# Nanobody substitutions at the surface of NrdH-redoxin

The target is NrdH-redoxin from Actinomycetes, a small redox protein of the thioredoxin fold family.

Target sequence: MSRAGYVDGVEVLWRPGCPFCVKLRHGLRRRGIPTTEIDIWKDPGAAERVRAVTGGDETVPTVFVGGVALVNPSVREVAAAVAREFPDRASEMLSSRRDRGRPRWWSRVIRAVQGGETA

The binder is a 122-residue nanobody, numbered sequentially along its chain rather than by an antibody scheme.

Starting nanobody: QVQLQESGGGLVQAGGSLRLSCAASGTIDNINTMGWYRQAPGKERELVAGITRSGITFYADSVKGRFTISRDNAKNTVYLQMNSLKPEDTAVYYCAVVIPIRGLPRVFRIYWGQGTQVTVSS

Modelled complex:
């Protein structure tokens, strides 16, 4: 059930030769955010998932997190989506890297997860 | 909260036709893309067809030329006309709508219907 709809994790759909994909993938790796990376040129079903979100284009990078899709997002936007979609796991998913060099927005995302619980 | 109601599924002989409908209701502002996915037993859910707010369509290769997607923006309803049906089209068909999150223009929530069974007999 994971590929066409809800994604229990972070899936990064990318293609070779995409500078934005290189930037995002490297940024996510540096932050230790666990991801599954899917090359849409090798996976026609993944390319179709991108087109469903973008309205027909194969715009990448496109990231699926829980019940949402993000088109050409920043690392900050991916982290925020993880916090919203996985409130019980977000602290662990977002804290898997060393704390050195973490920007201030990262602390804001973590605080939102820990303090933003609602009924 | 967005709710999706699919209809139009059923049993049909190969070569026949069915028309699926899916109406979206609830607190909805700007449905971007509406579409149909299907899942056969033992397989992953796959995109069948999608249509943007402006009417741009896209299809899986396996259904091109046989299926036609359309939408009525005033009714927030998407349709799938399925012609020349094959036993391989047997699946549960799910409606999906893609809605931008307010304040986050590049972030989209995907809502799913409960699915409707399509069975194509030989």
């Amino acid at each position: 059930m994971s590929r066409a709809g809800y994604v229990d994790g972070v899936e990064v759909l990318w293609r070779p030769g995409c500078p934005f994909c290189v930037k995002l993938r490297h940024g996510l790796r540096r932050r230790g955010i666990p991801t599954t990376e899917i090359d849409i040129w090798k996976d026609p079903g993944a390319a179709e998932r991108v087109r469903a979100v973008t309205g027909g284009d194969e715009t990448v990078p496109t990231v699926f997190v829980g019940g949402v899709a993000l088109v050409n997002p920043s690392v900050r936007e991916v982290a925020a989506a993880v916090a919203r979609e996985f409130p019980d796991r977000a602290s662990e998913m977002l804290s898997s890297r060393r704390d050195r060099g973490r920007p201030r927005w990262w602390s804001r995302v973590i605080r939102a997860v820990q303090g933003g619980e609602t009924a | 909260q967005v709710q999706l109601q699919e209809s139009g599924g059923g049993l049909v002989q190969a070569g026949g036709s069915l028309r699926l409908s899916c109406a979206a209701s609830g607190t909805i502002d700007n449905i971007n893309t509406m579409g149909w996915y299907r899942q056969a037993p033992g397989k992953e859910r796959e995109l069948v067809a999608g249509i943007t707010r402006s009417g741009i369509t896209f299809y899986a290769d396996s259904v091109k030329g046989r299926f036609t997607i359309s939408r009525d923006n005033a009714k927030n309803t998407v349709y799938l006309q399925m012609n020349s049906l094959k036993p391989e089209d047997t699946a549960v068909y799910y409606c999906a709508v893609v809605i931008p999150i307010r304040g986050l223009p590049r972030v989209f929530r995907i809502y799913w219907g409960q699915g409707t069974q399509v069975t194509v007999s030989s």

The site spans the target's helix and loop from Glu48 to Gly56, the strands and turn from Phe64 to Val71, a helix bearing Glu77, Arg84 and Glu85, and the N-terminus. The nanobody's CDR1 and CDR2 face the first stretch, while CDR3 pairs backbone to backbone with the target's Gly67, Ala69 and Val71. All structures and binding changes here are computed from modelled interfaces, not measured.

## F58N

The F58N mutant is predicted to bind about as tightly as the starting design. In CDR2, Phe58 covers the target's Arg51, Ala52, Gly55 and Gly56, whereas asparagine only grazes Gly56. The contacts do not explain why this costs so little. Phenylalanine stays.

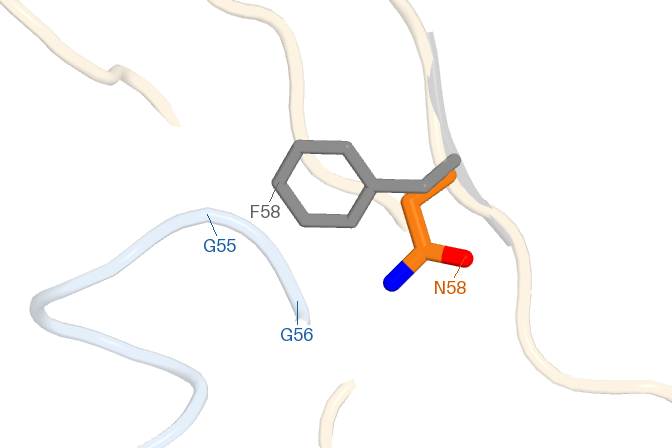
F58N near target Gly55 and Gly56, with the old binder laid onto the new pose; the old side chain is gray, the new one orange and the target's residues blue. The close-ups each come from a single predicted structure, whose polar contacts are dashed; the discussion ignores those that don't recur across predictions.

## F108E

The modelled interface after F108E is far less stable. CDR3's Phe108 rests against the target's Val53 and Val71 and makes a backbone hydrogen bond with Ala69. The glutamate mutant cannot be placed reliably, probably because a carboxylate is costly to bury among valines. Phe108 is retained.

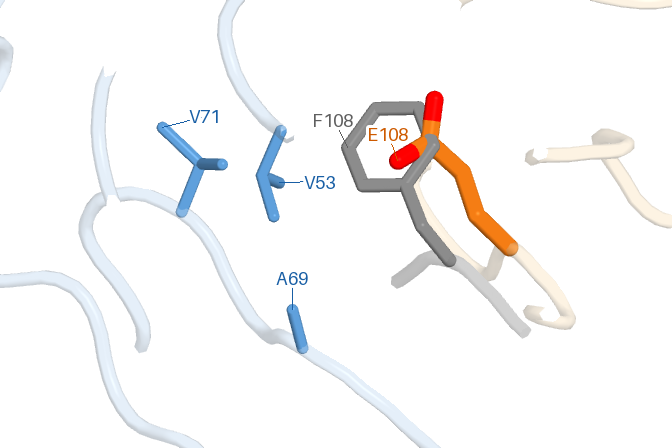
F108E beside target Val53, Ala69 and Val71, with the mutant laid onto the earlier design's pose.

## N32K

Judged against the starting design, N32K improves predicted binding. Asn32 in CDR1 hardly reaches the target's Val53, while lysine lies against Thr54, perhaps helped by its long, flexible stem. This becomes the best design so far.

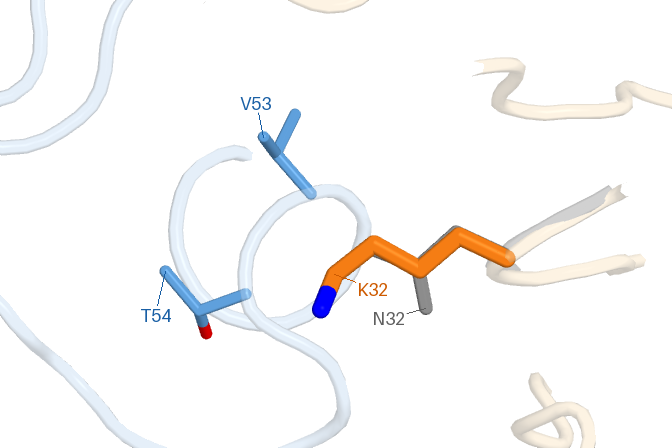
N32K with target Val53 and Thr54.

## V98L

With V98L, the nanobody is expected to bind more loosely. Val98 in CDR3 only brushes the target's Ala52 and Val53. Leucine makes firmer contact with Val53, and the binder's Arg106 and Ile110 also gain contacts, so the contacts alone do not account for the loss. Valine stays.

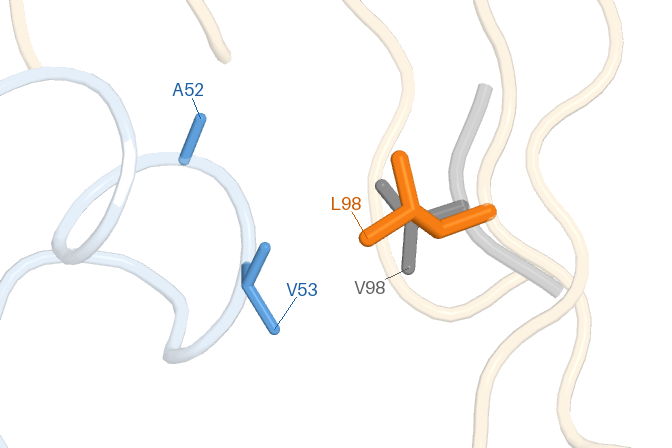
V98L with target Ala52 and Val53.

## I110F

The predicted interface after I110F is more stable. Ile110 in CDR3 touches the target's Phe64 and forms a backbone hydrogen bond with Gly67. Phenylalanine preserves both and also reaches Val53, suggesting that the ring fills this hydrophobic patch better. It is carried forward.

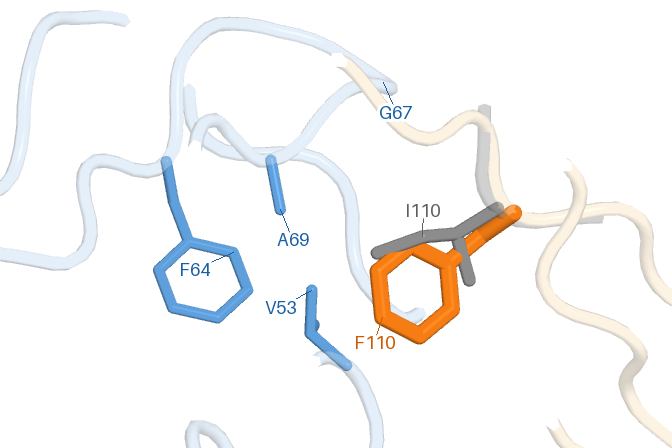
I110F among target Val53, Phe64, Gly67 and Ala69.

## V107T

Against the best design so far, V107T improves computed binding. CDR3's Val107 leans on the target's Val68 and Leu70, whereas threonine only skims Ala69, Leu70 and Arg84. Elsewhere, the binder's Thr33 gains contact with Ala52, Ile101 meets Val68, and Arg106 adds a hydrogen bond to the Val71 backbone. The benefit may therefore come from how the surrounding loops settle. Threonine is kept.

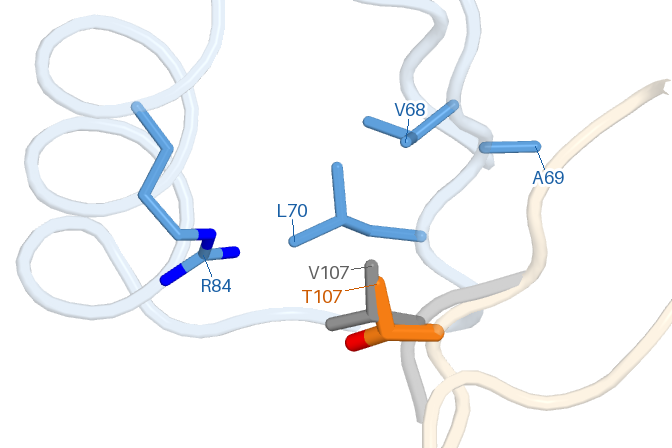
V107T with target Val68, Ala69, Leu70 and Arg84.

## L104I

The L104I mutant is predicted to bind much like the best design so far. Either isomer at this CDR3 position sits against the target's Arg84, apparently offering a similar nonpolar surface. Leucine remains.

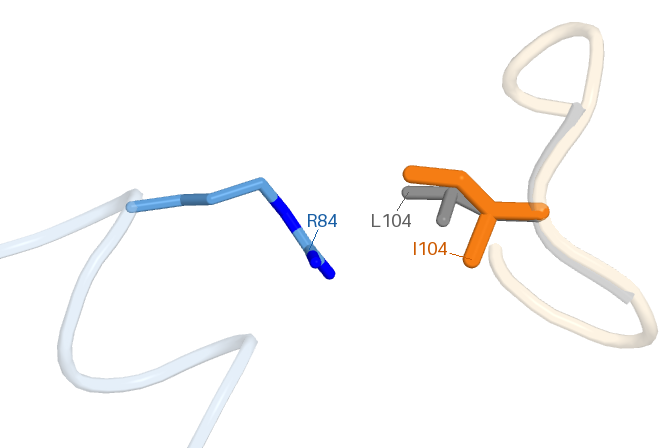
L104I beside target Arg84.

## F58R

After F58R, the modelled interface is about as stable as before. Arginine keeps the ring's contact with the target's Arg51 and forms a salt bridge with Glu48, but gives up Ala52 and Gly56. The binder's Thr33 also loses its packing against Ala52. Gains and losses plausibly cancel, and Phe58 stays.

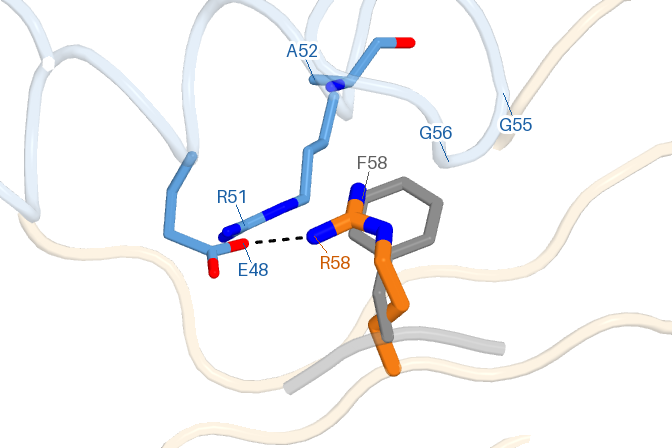
F58R with target Glu48, Arg51, Ala52, Gly55 and Gly56.

## R109G

Compared with the best design so far, R109G greatly diminishes predicted binding. Arg109 in CDR3 lies along the target's Val68 and forms a salt bridge with Glu85. Glycine only grazes Gly67 and Val68, and the binder's Ile101 loses Val68 too. Besides removing the charge pair, glycine may loosen the paired backbone. Arginine is retained.

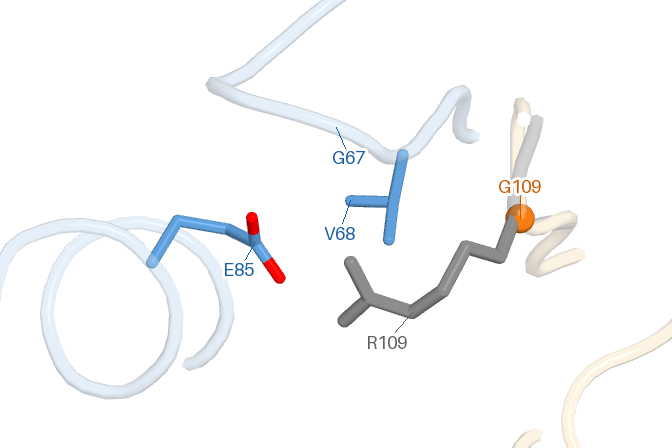
R109G with target Gly67, Val68 and Glu85.

## T52S

With T52S, the nanobody is expected to bind more tightly. Threonine and serine both sit against the target's Gly55, so the contacts offer no clear explanation. Dropping a methyl group may let CDR2 fit the target's loop more comfortably. Serine is carried forward.

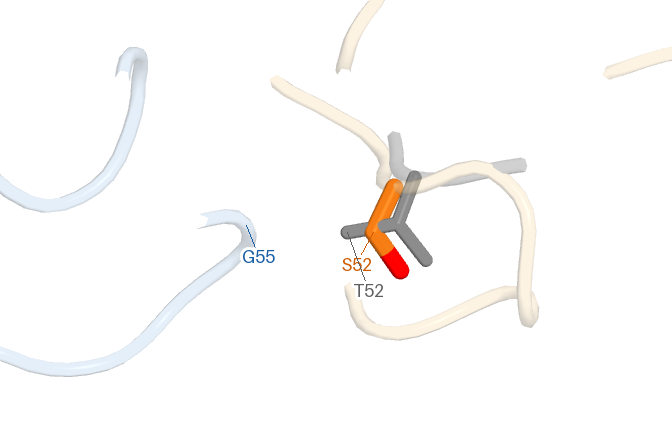
T52S beside target Gly55.

## V98F

The computed interface after V98F is less stable. The ring reaches the target's Ala52, Val53 and Ala69 more fully than valine, but the binder's Phe110 loses Val53 and Phe64, and Trp112 loses Gly5. Taken with leucine, this suggests that extra bulk is poorly accommodated here. Val98 stays.

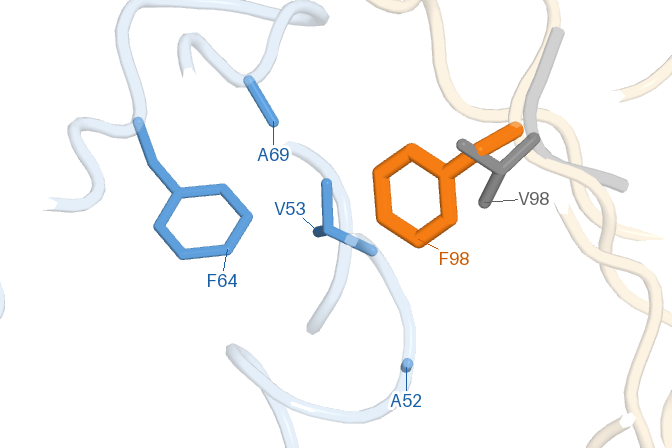
V98F among target Ala52, Val53, Phe64 and Ala69.

## K32S

Judged against the best design so far, K32S weakens predicted binding. Lysine's contact with the target's Thr54 disappears, and serine finds no lasting replacement. Like the original asparagine, it is probably too short. Lysine is kept.

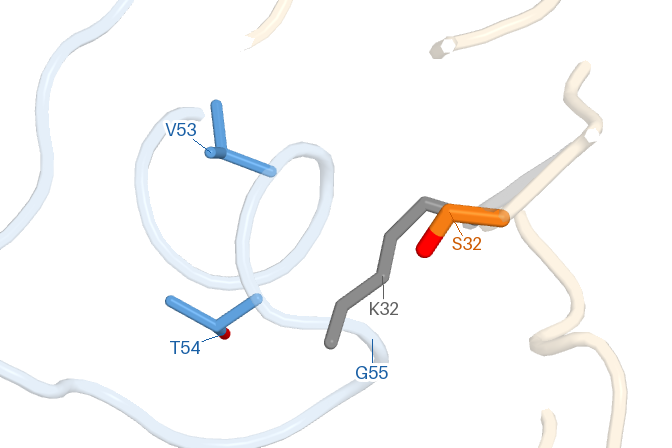
K32S near target Val53, Thr54 and Gly55.

## F58K

The F58K mutant is predicted to bind far more loosely. The ring's contacts with the target's Arg51, Ala52 and Gly56 give way to a positive charge close to Arg51. Arginine carries the same charge but pairs with Glu48, so the likely problem is repulsion without a compensating salt bridge. Phe58 remains.

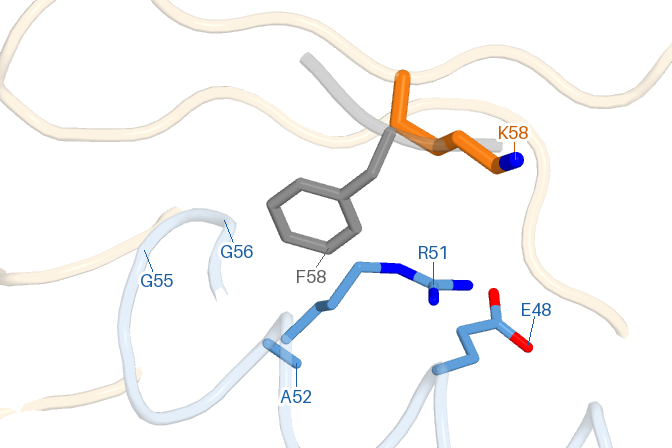
F58K with target Glu48, Arg51, Ala52, Gly55 and Gly56.

## S52R

After S52R, the modelled interface is much less stable. Where serine simply rests against the target's Gly55, arginine hydrogen-bonds to its backbone. However, the binder's Thr33 loses both its hydrogen bond and its packing with Ala52. The long side chain probably crowds a close approach, consistent with serine outperforming threonine. Ser52 stays.

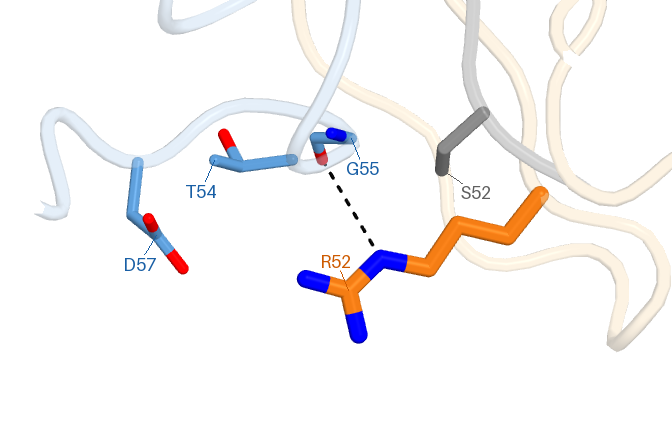
S52R with target Thr54, Gly55 and Asp57.

## F58A

Relative to the best design so far, F58A diminishes computed binding. Alanine keeps none of the ring's contacts with the target's Arg51, Ala52 and Gly56, although the binder's Arg45 picks up Ala4. Lost surface may be only part of the reason, since asparagine was tolerated in the starting design with very little contact. The substitution is dropped.

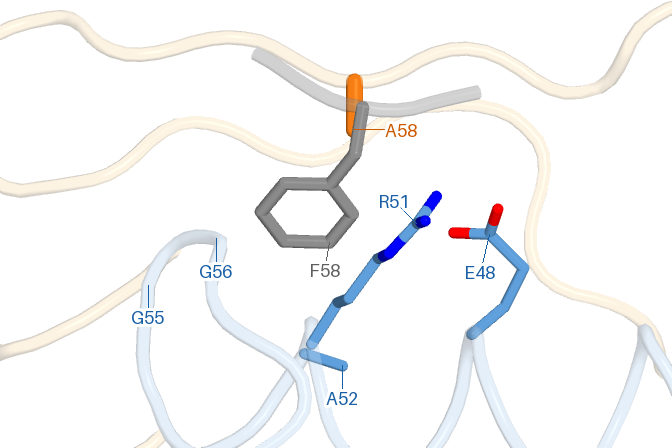
F58A near target Glu48, Arg51, Ala52, Gly55 and Gly56.

## K32Y

With K32Y, the nanobody is expected to bind more loosely. Tyrosine keeps lysine's contact with the target's Thr54, adds a hydrogen bond to that residue's backbone and touches Val53, while the binder's Arg45 gains Ala4. These additions leave the loss unexplained, but reach alone is evidently not enough. Lys32 is retained.

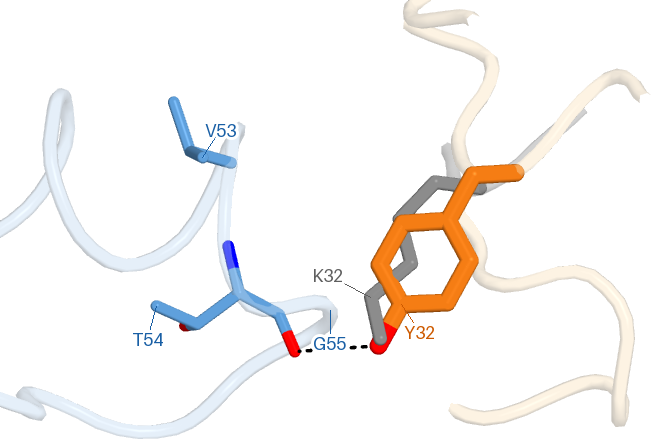
K32Y with target Val53, Thr54 and Gly55.

## F58L

The predicted interface after F58L is about as stable as before. Leucine holds the target's Arg51 but not Ala52 or Gly56. The binder's Leu47 gains contact with Ala52, perhaps compensating, while Arg109 loses its packing against Val68. Phenylalanine stays.

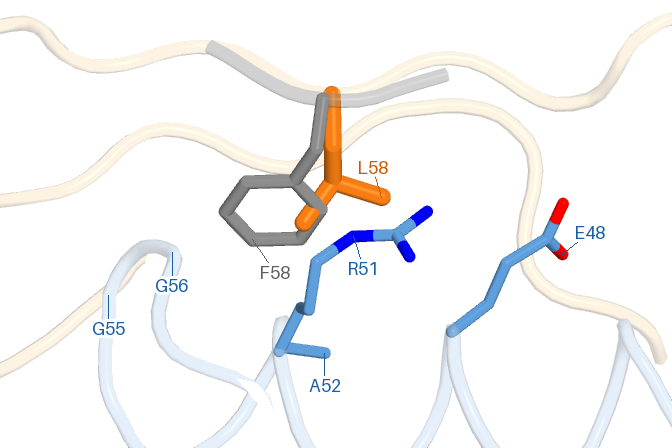
F58L with target Glu48, Arg51, Ala52, Gly55 and Gly56.

## N32K/T52S/V107T/I110F

The best design overall carries N32K/T52S/V107T/I110F. It is predicted to bind far better than the starting nanobody, and its interface is modelled with confidence.

Final nanobody: QVQLQESGGGLVQAGGSLRLSCAASGTIDNIKTMGWYRQAPGKERELVAGISRSGITFYADSVKGRFTISRDNAKNTVYLQMNSLKPEDTAVYYCAVVIPIRGLPRTFRFYWGQGTQVTVSS

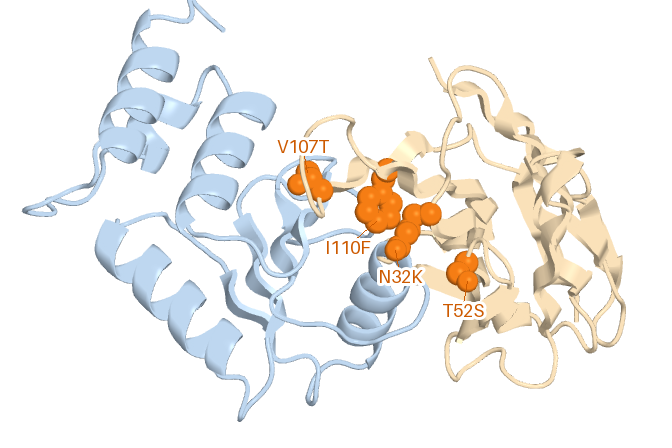
The final complex, with the target pale blue, the binder pale orange and the side chains that differ from the start shown as orange spheres.

## What this target wants from a binder

The predictions favor a CDR3 that pairs with the target's backbone from Gly67 to Val71 and brings aromatic rings to the adjoining hydrophobic patch. The binder's Phe108 covers Val53 and Val71, and Phe110 covers Val53 and Phe64. The binder's Arg109 and Arg106 pair with the target's Glu85 and Glu77, although only Arg109 was tested. Threonine is preferred to valine at binder position 107, and leucine or isoleucine serves at 104.

Beside the target's helix and loop, the models favor lysine at binder position 32 and a small serine at 52, with Thr33 left in contact with the target's Ala52. Position 58 accepts phenylalanine, leucine, arginine or asparagine, but fares worse with alanine and far worse with lysine.

The predictions also argue against glutamate at binder position 108, glycine at 109, arginine at 52, serine or tyrosine at 32, and enlarging Val98. An added contact is not reliably a gain, so each substitution is best judged together with what happens to its neighbors.